# Designing a minibinder for a Streptomyces DUF1857 domain-containing protein

Target sequence: MAIIISHSALINDSTTDDQDGISYDALWETLIRKAEYPVDYVAQISECRIVERYPDGFLREAVFFGKDIVRERVTPRRDQWRIDFEVMDDPRFTAVINELDQDPEGRFRYTVSVVLSERSAKRITEVEGLLAETDAGVLETARQTAETLRKVTLDTAAA

Starting binder: KYKKEKYVVDGLKFAVVIDEDDPLIVYIPFDFDFDDDFDFDFSESYFPSDFAKYYLEFDNEEERDENIEKFLKNLASYYKKKLKK

In silico complex, binder last:
């Protein structure tokens, strides 16, 4: 059994006229920089280094919560506005996907998807509250990342 | 092609989308009330974020049948608490 949980959040507000500096290319540059240098953007990551670079991506090693070392093979796919993270050392997730798109009204949207490990997929309905906790965590990640993308991308454009 | 099925679990309505060409793949859309048929294209490795909040792939029909209702019951309990706020 395989399970993917996805949540989206809007990056910009269609009710504001100030959309300058928000574009696929600008948001992509922010998202890529966040993937390469997560310490500057993700409070939970205290250290990160790129262990190896490949023609299509890189392997990064990040320290979460000051103690948990997580290795991720990162594969940017610019033609799809997607970054794939293959997670190597997490008992709950095997992959994370970051995506940029637009809603029908043209507002930019960020989506995070998490691919549960086989063990977590089997446990998700058997352990009380586990689905709710997992889902809420993915939703909060989506909201925080969308706000970071908005703020950083706009700040870069203003400079 | 896709088949849309409606489930009512603990008084909440869910749309469940089944791939008729591979009926072990099930999608649960985010907050749907669909009346229409729809087509969408999914990547081989990942699905489009616009359409389905939950993607489930089962090893066989017995696992699918046993686990869809369990999954929906957990979601229904969670959403009832969320809606009360």
């Amino acid at each position: 059994m395989a399970i993917i949980i996805s949540h989206s959040a809007l990056i910009n507000d269609s009710t504001t006229d100030d959309q300058d500096g928000i574009s696929y290319d600008a948001l992509w540059e922010t998202l890529i920089r966040k993937a390469e240098y997560p310490v500057d953007y993700v409070a939970q990551i205290s250290e990160c280094r790129i262990v190896e670079r490949y023609p299509d991506g890189f392997l990064r090693e990040a320290v979460f919560f000051g103690k948990d070392i997580v290795r991720e093979r990162v594969t940017p796919r610019r033609d799809q506005w997607r970054i794939d993270f293959e997670v190597m050392d997490d008992p709950r997730f095997t992959a994370v996907i970051n995506e940029l798109d637009q809603d029908p009204e043209g507002r930019f949207r960020y989506t995070v998807s998490v691919v549960l490990s086989e063990r977590s997929a089997k446990r998700i309905t058997e352990v009380e509250g586990l689905l709710a906790e997992t889902d809420a965590g993915v939703l909060e990640t989506a909201r925080q990342t969308a706000e970071t993308l908005r703020k950083v991308t706009l700040d870069t454009a203003a400079a | 092609k896709y088949k849309k099925e409606k489930y009512v679990v603990d008084g909440l309505k869910f749309a469940v989308v089944i791939d008729e060409d591979d009926p072990l793949i099930v999608y649960i859309p985010f907050d749907f009330d669909f009346d229409d048929d729809f087509d969408f294209d999914f990547s081989e490795s990942y699905f489009p974020s616009d359409f389905a909040k939950y993607y489930l792939e089962f090893d066989n029909e017995e696992e699918r049948d046993e686990n869809i209702e369990k999954f929906l019951k957990n979601l229904a309990s969670y959403y009832k608490k969320k809606l009360k706020k």

All structures and effects on binding described here are computed estimates, and none has been measured.

## Y46→S, L56→K, F58→L and Y78→F

In the starting binder, loop residue F58 rests on the target's M1, and helix residue Y78 on its A132 and D135. Strand residue L56 grazes the target's A2 and I3, while Y46, in a loop, has no lasting contact. Do these four mutations diminish predicted binding?

Yes, greatly. The variant has no reliable docked position, so no single mutation can be blamed. The starting design remains the parent.

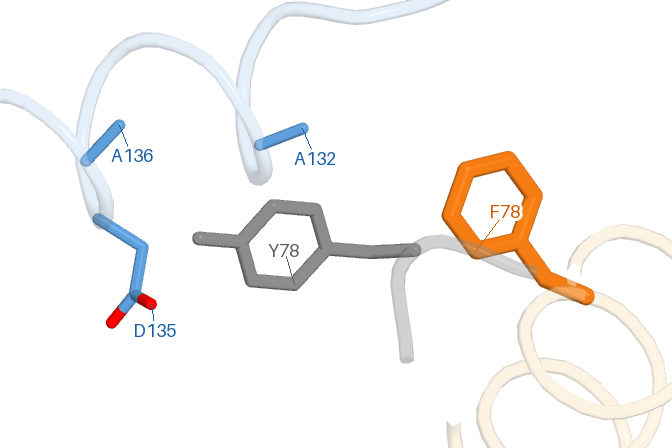
Y78→F, overlaid on the parent's pose near the target's A132, D135 and A136, with the old side chain gray, the new one orange and target residues blue. Dashes in these pictures mark polar contacts in a single prediction; the discussion ignores those that don't recur across predictions.

## F30→Q

The binder's F30, on its third strand, only brushes the target's H7. Would glutamine here be worth keeping?

Not especially: predicted binding barely changes, and the parent stays. Q30 makes no persistent target contact, which suggests that the ring's light touch contributes little.

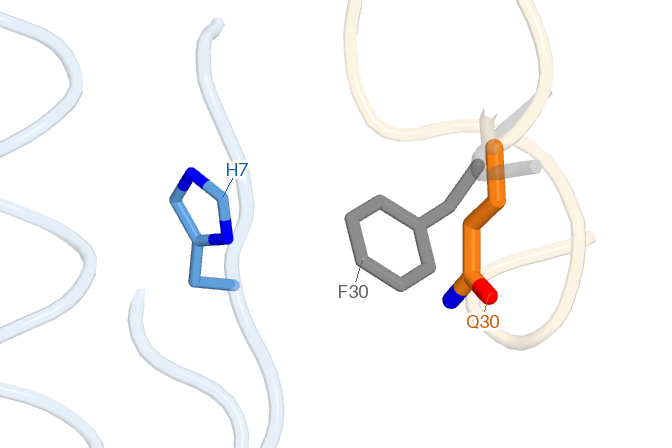
F30→Q beside the target's H7.

## F58→S

The binder's F58 sits just past its fourth strand, against the target's M1. How does serine here affect binding?

Very unfavourably, the prediction says, and the mutation is dropped. No dependable binding arrangement emerges. A small polar side chain probably cannot replace a large nonpolar one against methionine. Leucine also appeared here in a poor variant, though alongside other changes.

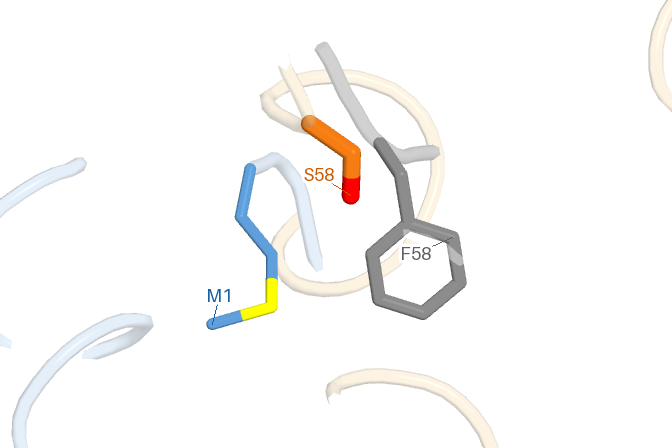
F58→S, overlaid on the parent's pose beside the target's M1.

## F51→Y

The binder's F51, near the start of its fourth strand, has no consistent target contact. Does the tyrosine variant retain, exceed or fall short of the parent's binding?

It exceeds it in the prediction and becomes the new parent. The binder shifts position. Y51 pairs its backbone with the target's S8, forms a further hydrogen bond to that serine, and lies against S8 and R109. The binder's D50 also gains a hydrogen bond to the backbone of the target's L10. Tyrosine's hydroxyl plausibly suits this polar patch, favouring a pose with longer strand pairing.

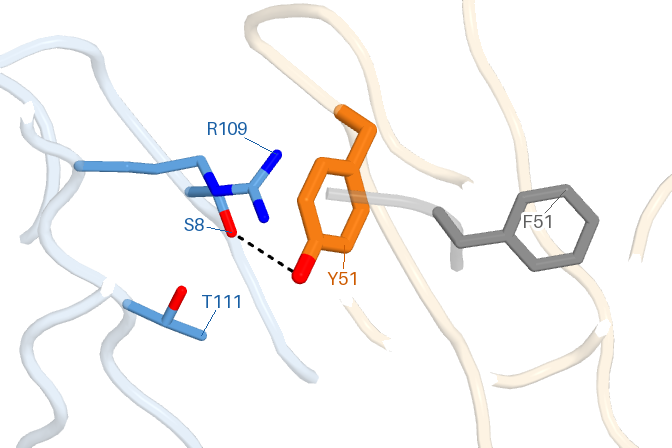
F51→Y near the target's S8, R109 and T111, with the old binder overlaid on the new pose.

## Y55→K

Farther along that strand, the binder's Y55 pairs backbones with the target's I4 and leans against it. Is binding diminished with lysine here?

Yes, predicted binding drops, so Y55 stays. K55 keeps both interactions, and the binder's Y78 gains a hydrogen bond to the target's D135. However, D50 loses its bond to the target's L10, and Y51 no longer nestles against the target's S8 and R109. A flexible, charged chain may cover isoleucine less well than a ring does, loosening the strand.

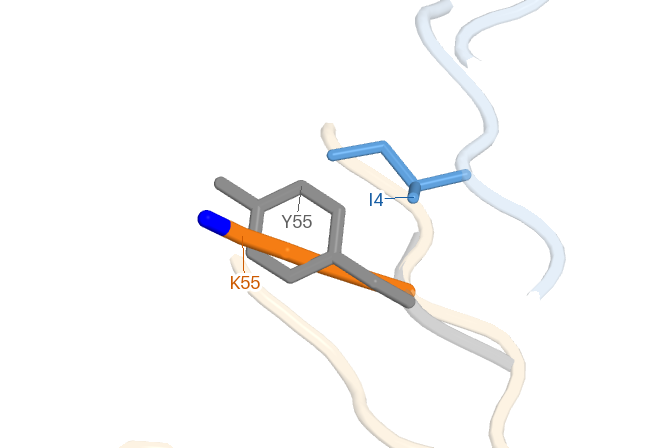
Y55→K beside the target's I4.

## D22→N

The binder's D22 lies in a loop with no regular target contact. Would asparagine be worth adopting?

No, computed binding declines, and the parent is unchanged. N22 likewise stays clear of the target, yet the binder's D50 loses its hydrogen bond to the target's L10. The contacts do not explain this distant effect.

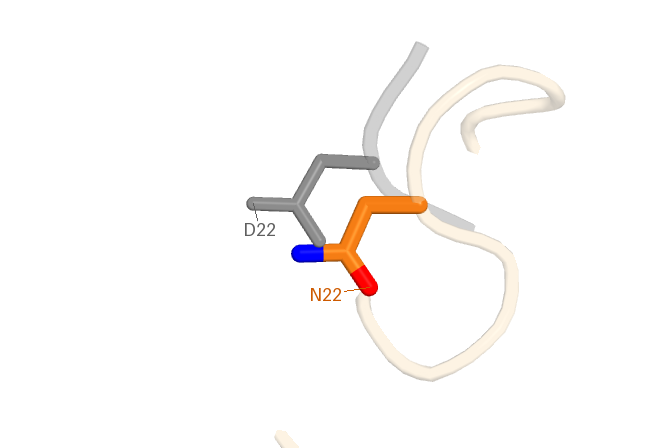
D22→N, with no target residue near enough to draw.

## E44→R, F47→L, D50→S and K70→H

In the binder's loop, E44 and F47 hydrogen-bond through their backbones to the target's R109, and E44 sits near the similarly charged target residue D101. D50 bonds to the target's L10 backbone, and helix residue K70 touches its T125. What is the combined effect on binding?

Unfavourable: modelled binding suffers, and the set is discarded. H70 still touches T125, but R44 and S50 make no lasting contacts, L47 only skims R109, and the binder's Y51 slips off R109 too. Losing the loop's hydrogen bonds probably outweighs any relief of charge repulsion, though the individual effects cannot be separated.

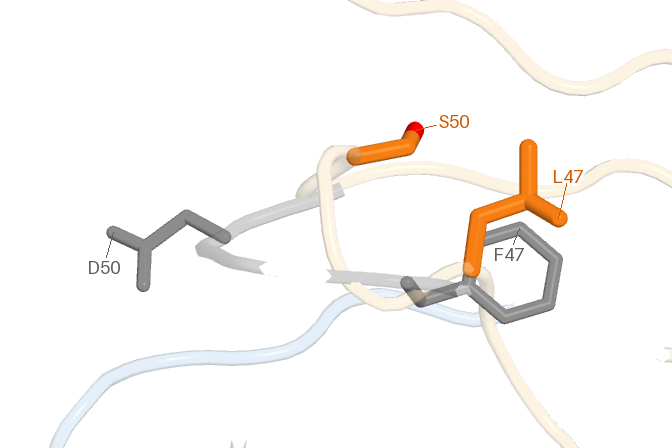
D50→S and F47→L, with the old binder overlaid on the new pose and no target residue near enough to draw.

## F47→M, K53→Q, Y54→V and Y55→N

The binder's F47 backbone bonds to the target's R109, while strand residues K53 and Y55 pair with its S6 and I4. Y55 also covers I4, and Y54 lies against the target's I5 and D135, hydrogen-bonding to the latter. Does this variant match, surpass or trail the parent?

It trails far behind in predicted binding and is set aside. Its placement on the target is uncertain. Removing two neighbouring rings may strip the paired strands of nonpolar support, but any of the four mutations could contribute.

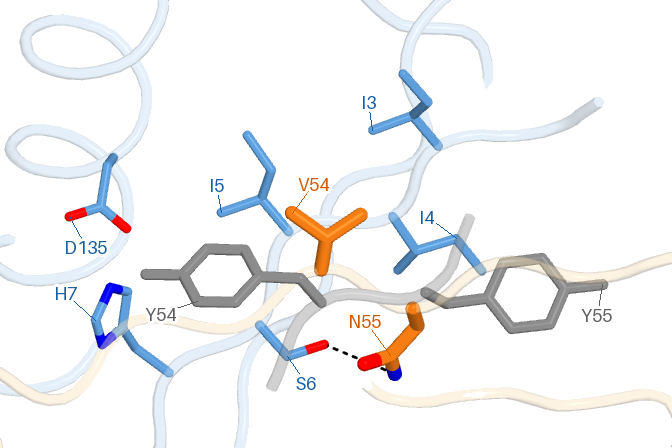
Y55→N and Y54→V near the target's I3 through H7 and D135.

## Y51→N, Y55→E, F71→Y and Y78→F

On the binder's strand, Y51 engages the target's S8 and R109, and Y55 its I4. On the helix, F71 fits against the target's I3, I124, T125 and L131, and Y78 against its A132, D135 and A136. Do these mutations weaken binding?

Yes, sharply according to the prediction, and the parent stands. No trustworthy complex emerges. The variant loses two strand rings and brings a hydroxyl to a mostly nonpolar patch; each is a plausible cost, but none is isolated here.

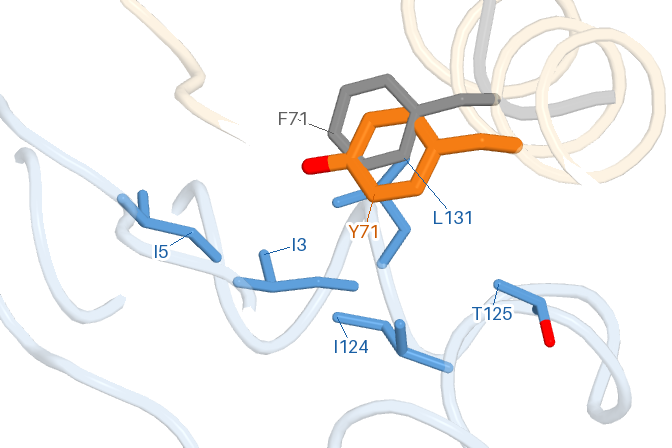
F71→Y among the target's I3, I5, I124, T125 and L131.

## F32→L, Y54→F, Y78→H and K82→V

The binder's Y54 lies against the target's I5 and D135 and hydrogen-bonds to D135, while Y78 touches the target's A132, D135 and A136. Helix residue K82 grazes the target's L139, and loop residue F32 has no stable contact. Would this set be worth keeping?

Yes, predicted binding improves, and all four mutations pass into the new parent. F54 still rests on I5 and D135 but gives up the hydrogen bond. H78 now bonds to D135 while touching it and A132. L32 lightly brushes the target's H7 and L139, and V82 makes no regular contact.

This division of labour may suit the site, with a nonpolar ring beside isoleucine and a polar one beside aspartate. Phenylalanine, present at position 78 in two poor variants, could not supply that bond. Still, no single mutation can claim the gain.

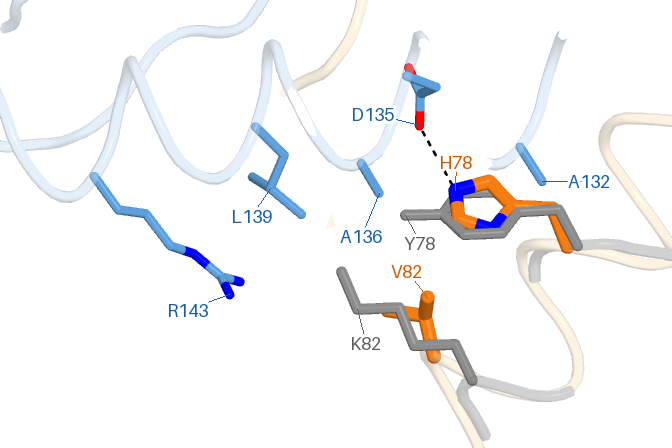
Y78→H and K82→V near the target's A132, D135, A136, L139 and R143.

## S49→T

The binder's loop residue S49 touches the target's L10 and hydrogen-bonds to its D103 and R107. What does threonine do to binding?

Essentially nothing in the prediction, so serine stays. T49 makes the same contacts, presumably because the hydroxyl is preserved and there is room for a methyl group.

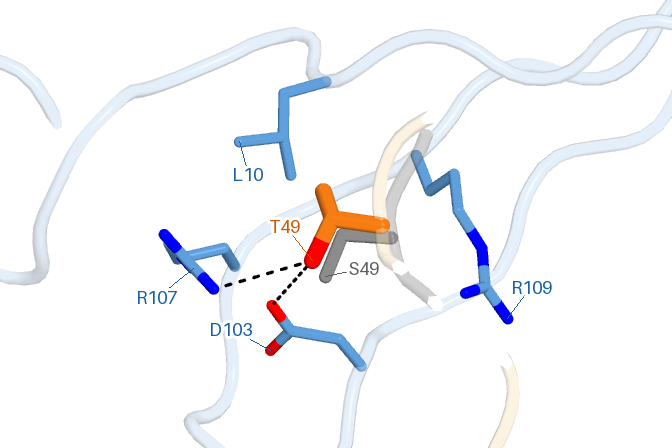
S49→T among the target's L10, D103, R107 and R109.

## A52→S

The binder's strand residue A52 sits against the target's H7. Does the serine variant hold, exceed or fall below the parent's binding?

It is predicted to fall far below, and is not kept. S52 still touches H7, so the contacts do not account for the loss. One possibility is that this spot is too confined to accommodate a hydroxyl or anything larger than alanine.

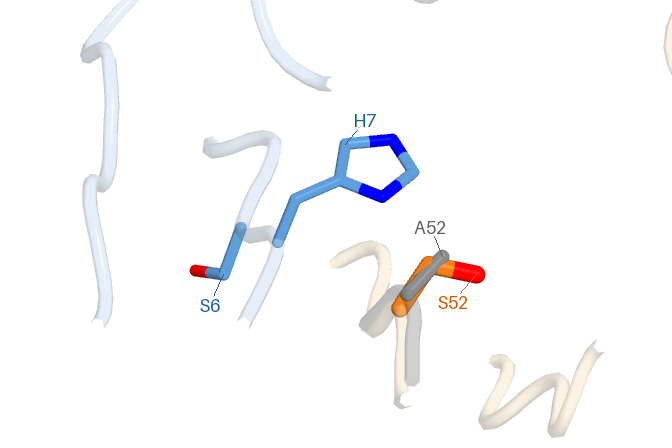
A52→S beside the target's S6 and H7.

## Y51→W, A52→V, L56→W and E57→W

Along the binder's fourth strand, Y51 engages the target's S8 and R109, A52 meets its H7, L56 skims its A2 and I3, and E57 pairs backbones with A2. Is binding reduced when all four grow larger?

Yes, computed binding falls steeply, and the parent is retained. The variant cannot be placed with confidence. The added bulk may obstruct strand pairing, although the responsible positions are unclear.

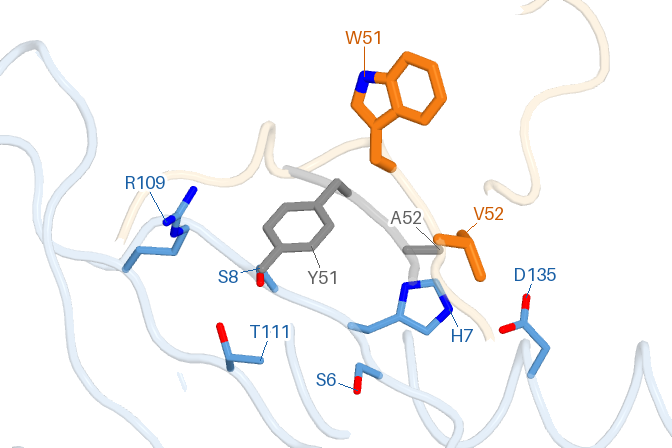
Y51→W and A52→V near the target's S6, H7, S8, R109, T111 and D135.

## E57→W

The binder's E57 meets the target's A2 through backbone hydrogen bonding. Would tryptophan here, on its own, be worth adopting?

No, predicted binding declines greatly, and E57 stays. W57 keeps the pairing and adds contact with the target's A2 and I4, while the binder's S49 loses its bond to the target's D103. Accommodating the large ring may strain the rest of the interface. This mutation could be enough to explain the previous variant's poor result, and it shows that extra contact need not help.

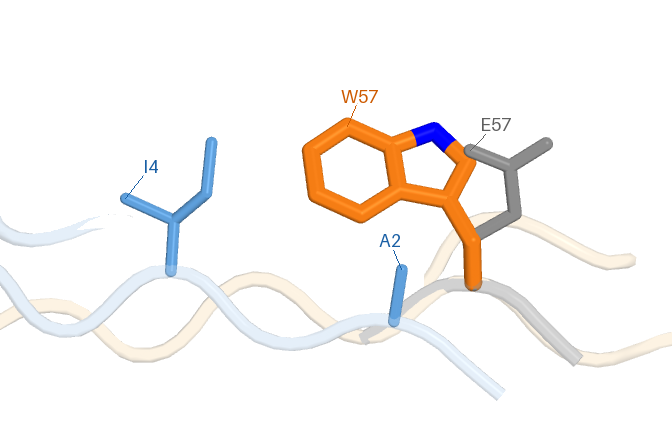
E57→W beside the target's A2 and I4.

## F71→M

The binder's helix residue F71 lies against the target's I124, T125 and L131. How does methionine affect binding?

Very unfavourably in the prediction, so the parent stays. M71 touches only T125, and the binder shifts. Its F54, L56 and N67 pick up contacts with the target's L131, I3 and M1, respectively. Meanwhile, F47 loses its bond to the target's R109, and S49 loses hold of the target's L10 and D103. The rigid, nonpolar ring probably seats the helix in a way that flexible methionine cannot.

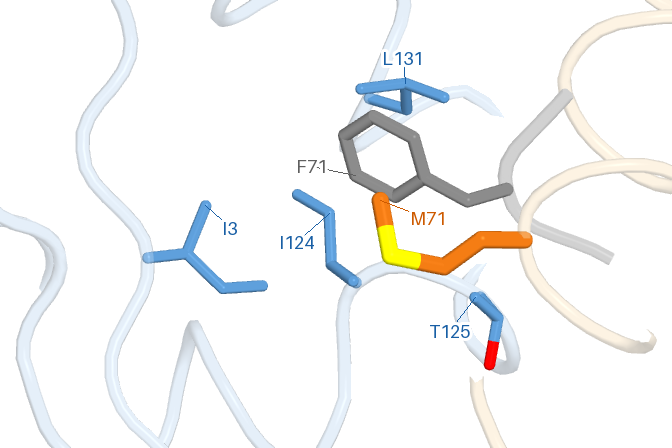
F71→M among the target's I3, I124, T125 and L131.

## The resulting design

The best design carries F32→L, F51→Y, Y54→F, Y78→H and K82→V. It is predicted to bind far better than the starting binder, with a confidently modelled interface.

Final binder: KYKKEKYVVDGLKFAVVIDEDDPLIVYIPFDLDFDDDFDFDFSESYFPSDYAKFYLEFDNEEERDENIEKFLKNLASHYKKVLKK

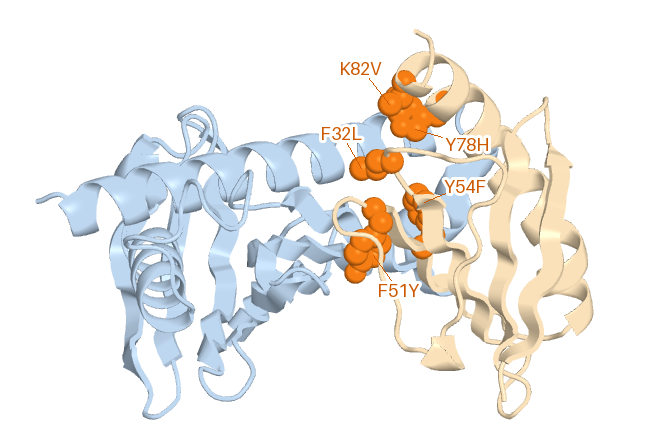
The whole final complex, with the target pale blue, the binder pale orange and side chains that differ from the start as orange spheres.

## What this target wants

The predictions favour a binder strand paired along the target's first strand, with binder positions 51, 53, 55 and 57 meeting the target's S8, S6, I4 and A2. They prefer tyrosine at 51, alanine at 52, and aromatic rings at 55 and 58 against the target's I4 and M1.

In the preceding binder loop, they favour backbone bonds from positions 47 and 48 to the target's R109. Serine or threonine at 49 suits the target's D103 and R107, and the best design keeps D50 bonded to the target's L10.

On the binder's helix, the predictions favour phenylalanine at 71, with L75 sharing the patch around the target's L131. The target's D135 takes hydrogen bonds from the binder's H78 and Y79, with F54 alongside, although H78 and F54 are supported only as part of a group.

The single mutations to avoid, by these predictions, are A52→S, E57→W, F58→S and F71→M, and less severely Y55→K and D22→N. The D22→N result is a reminder that even a residue away from the interface may matter.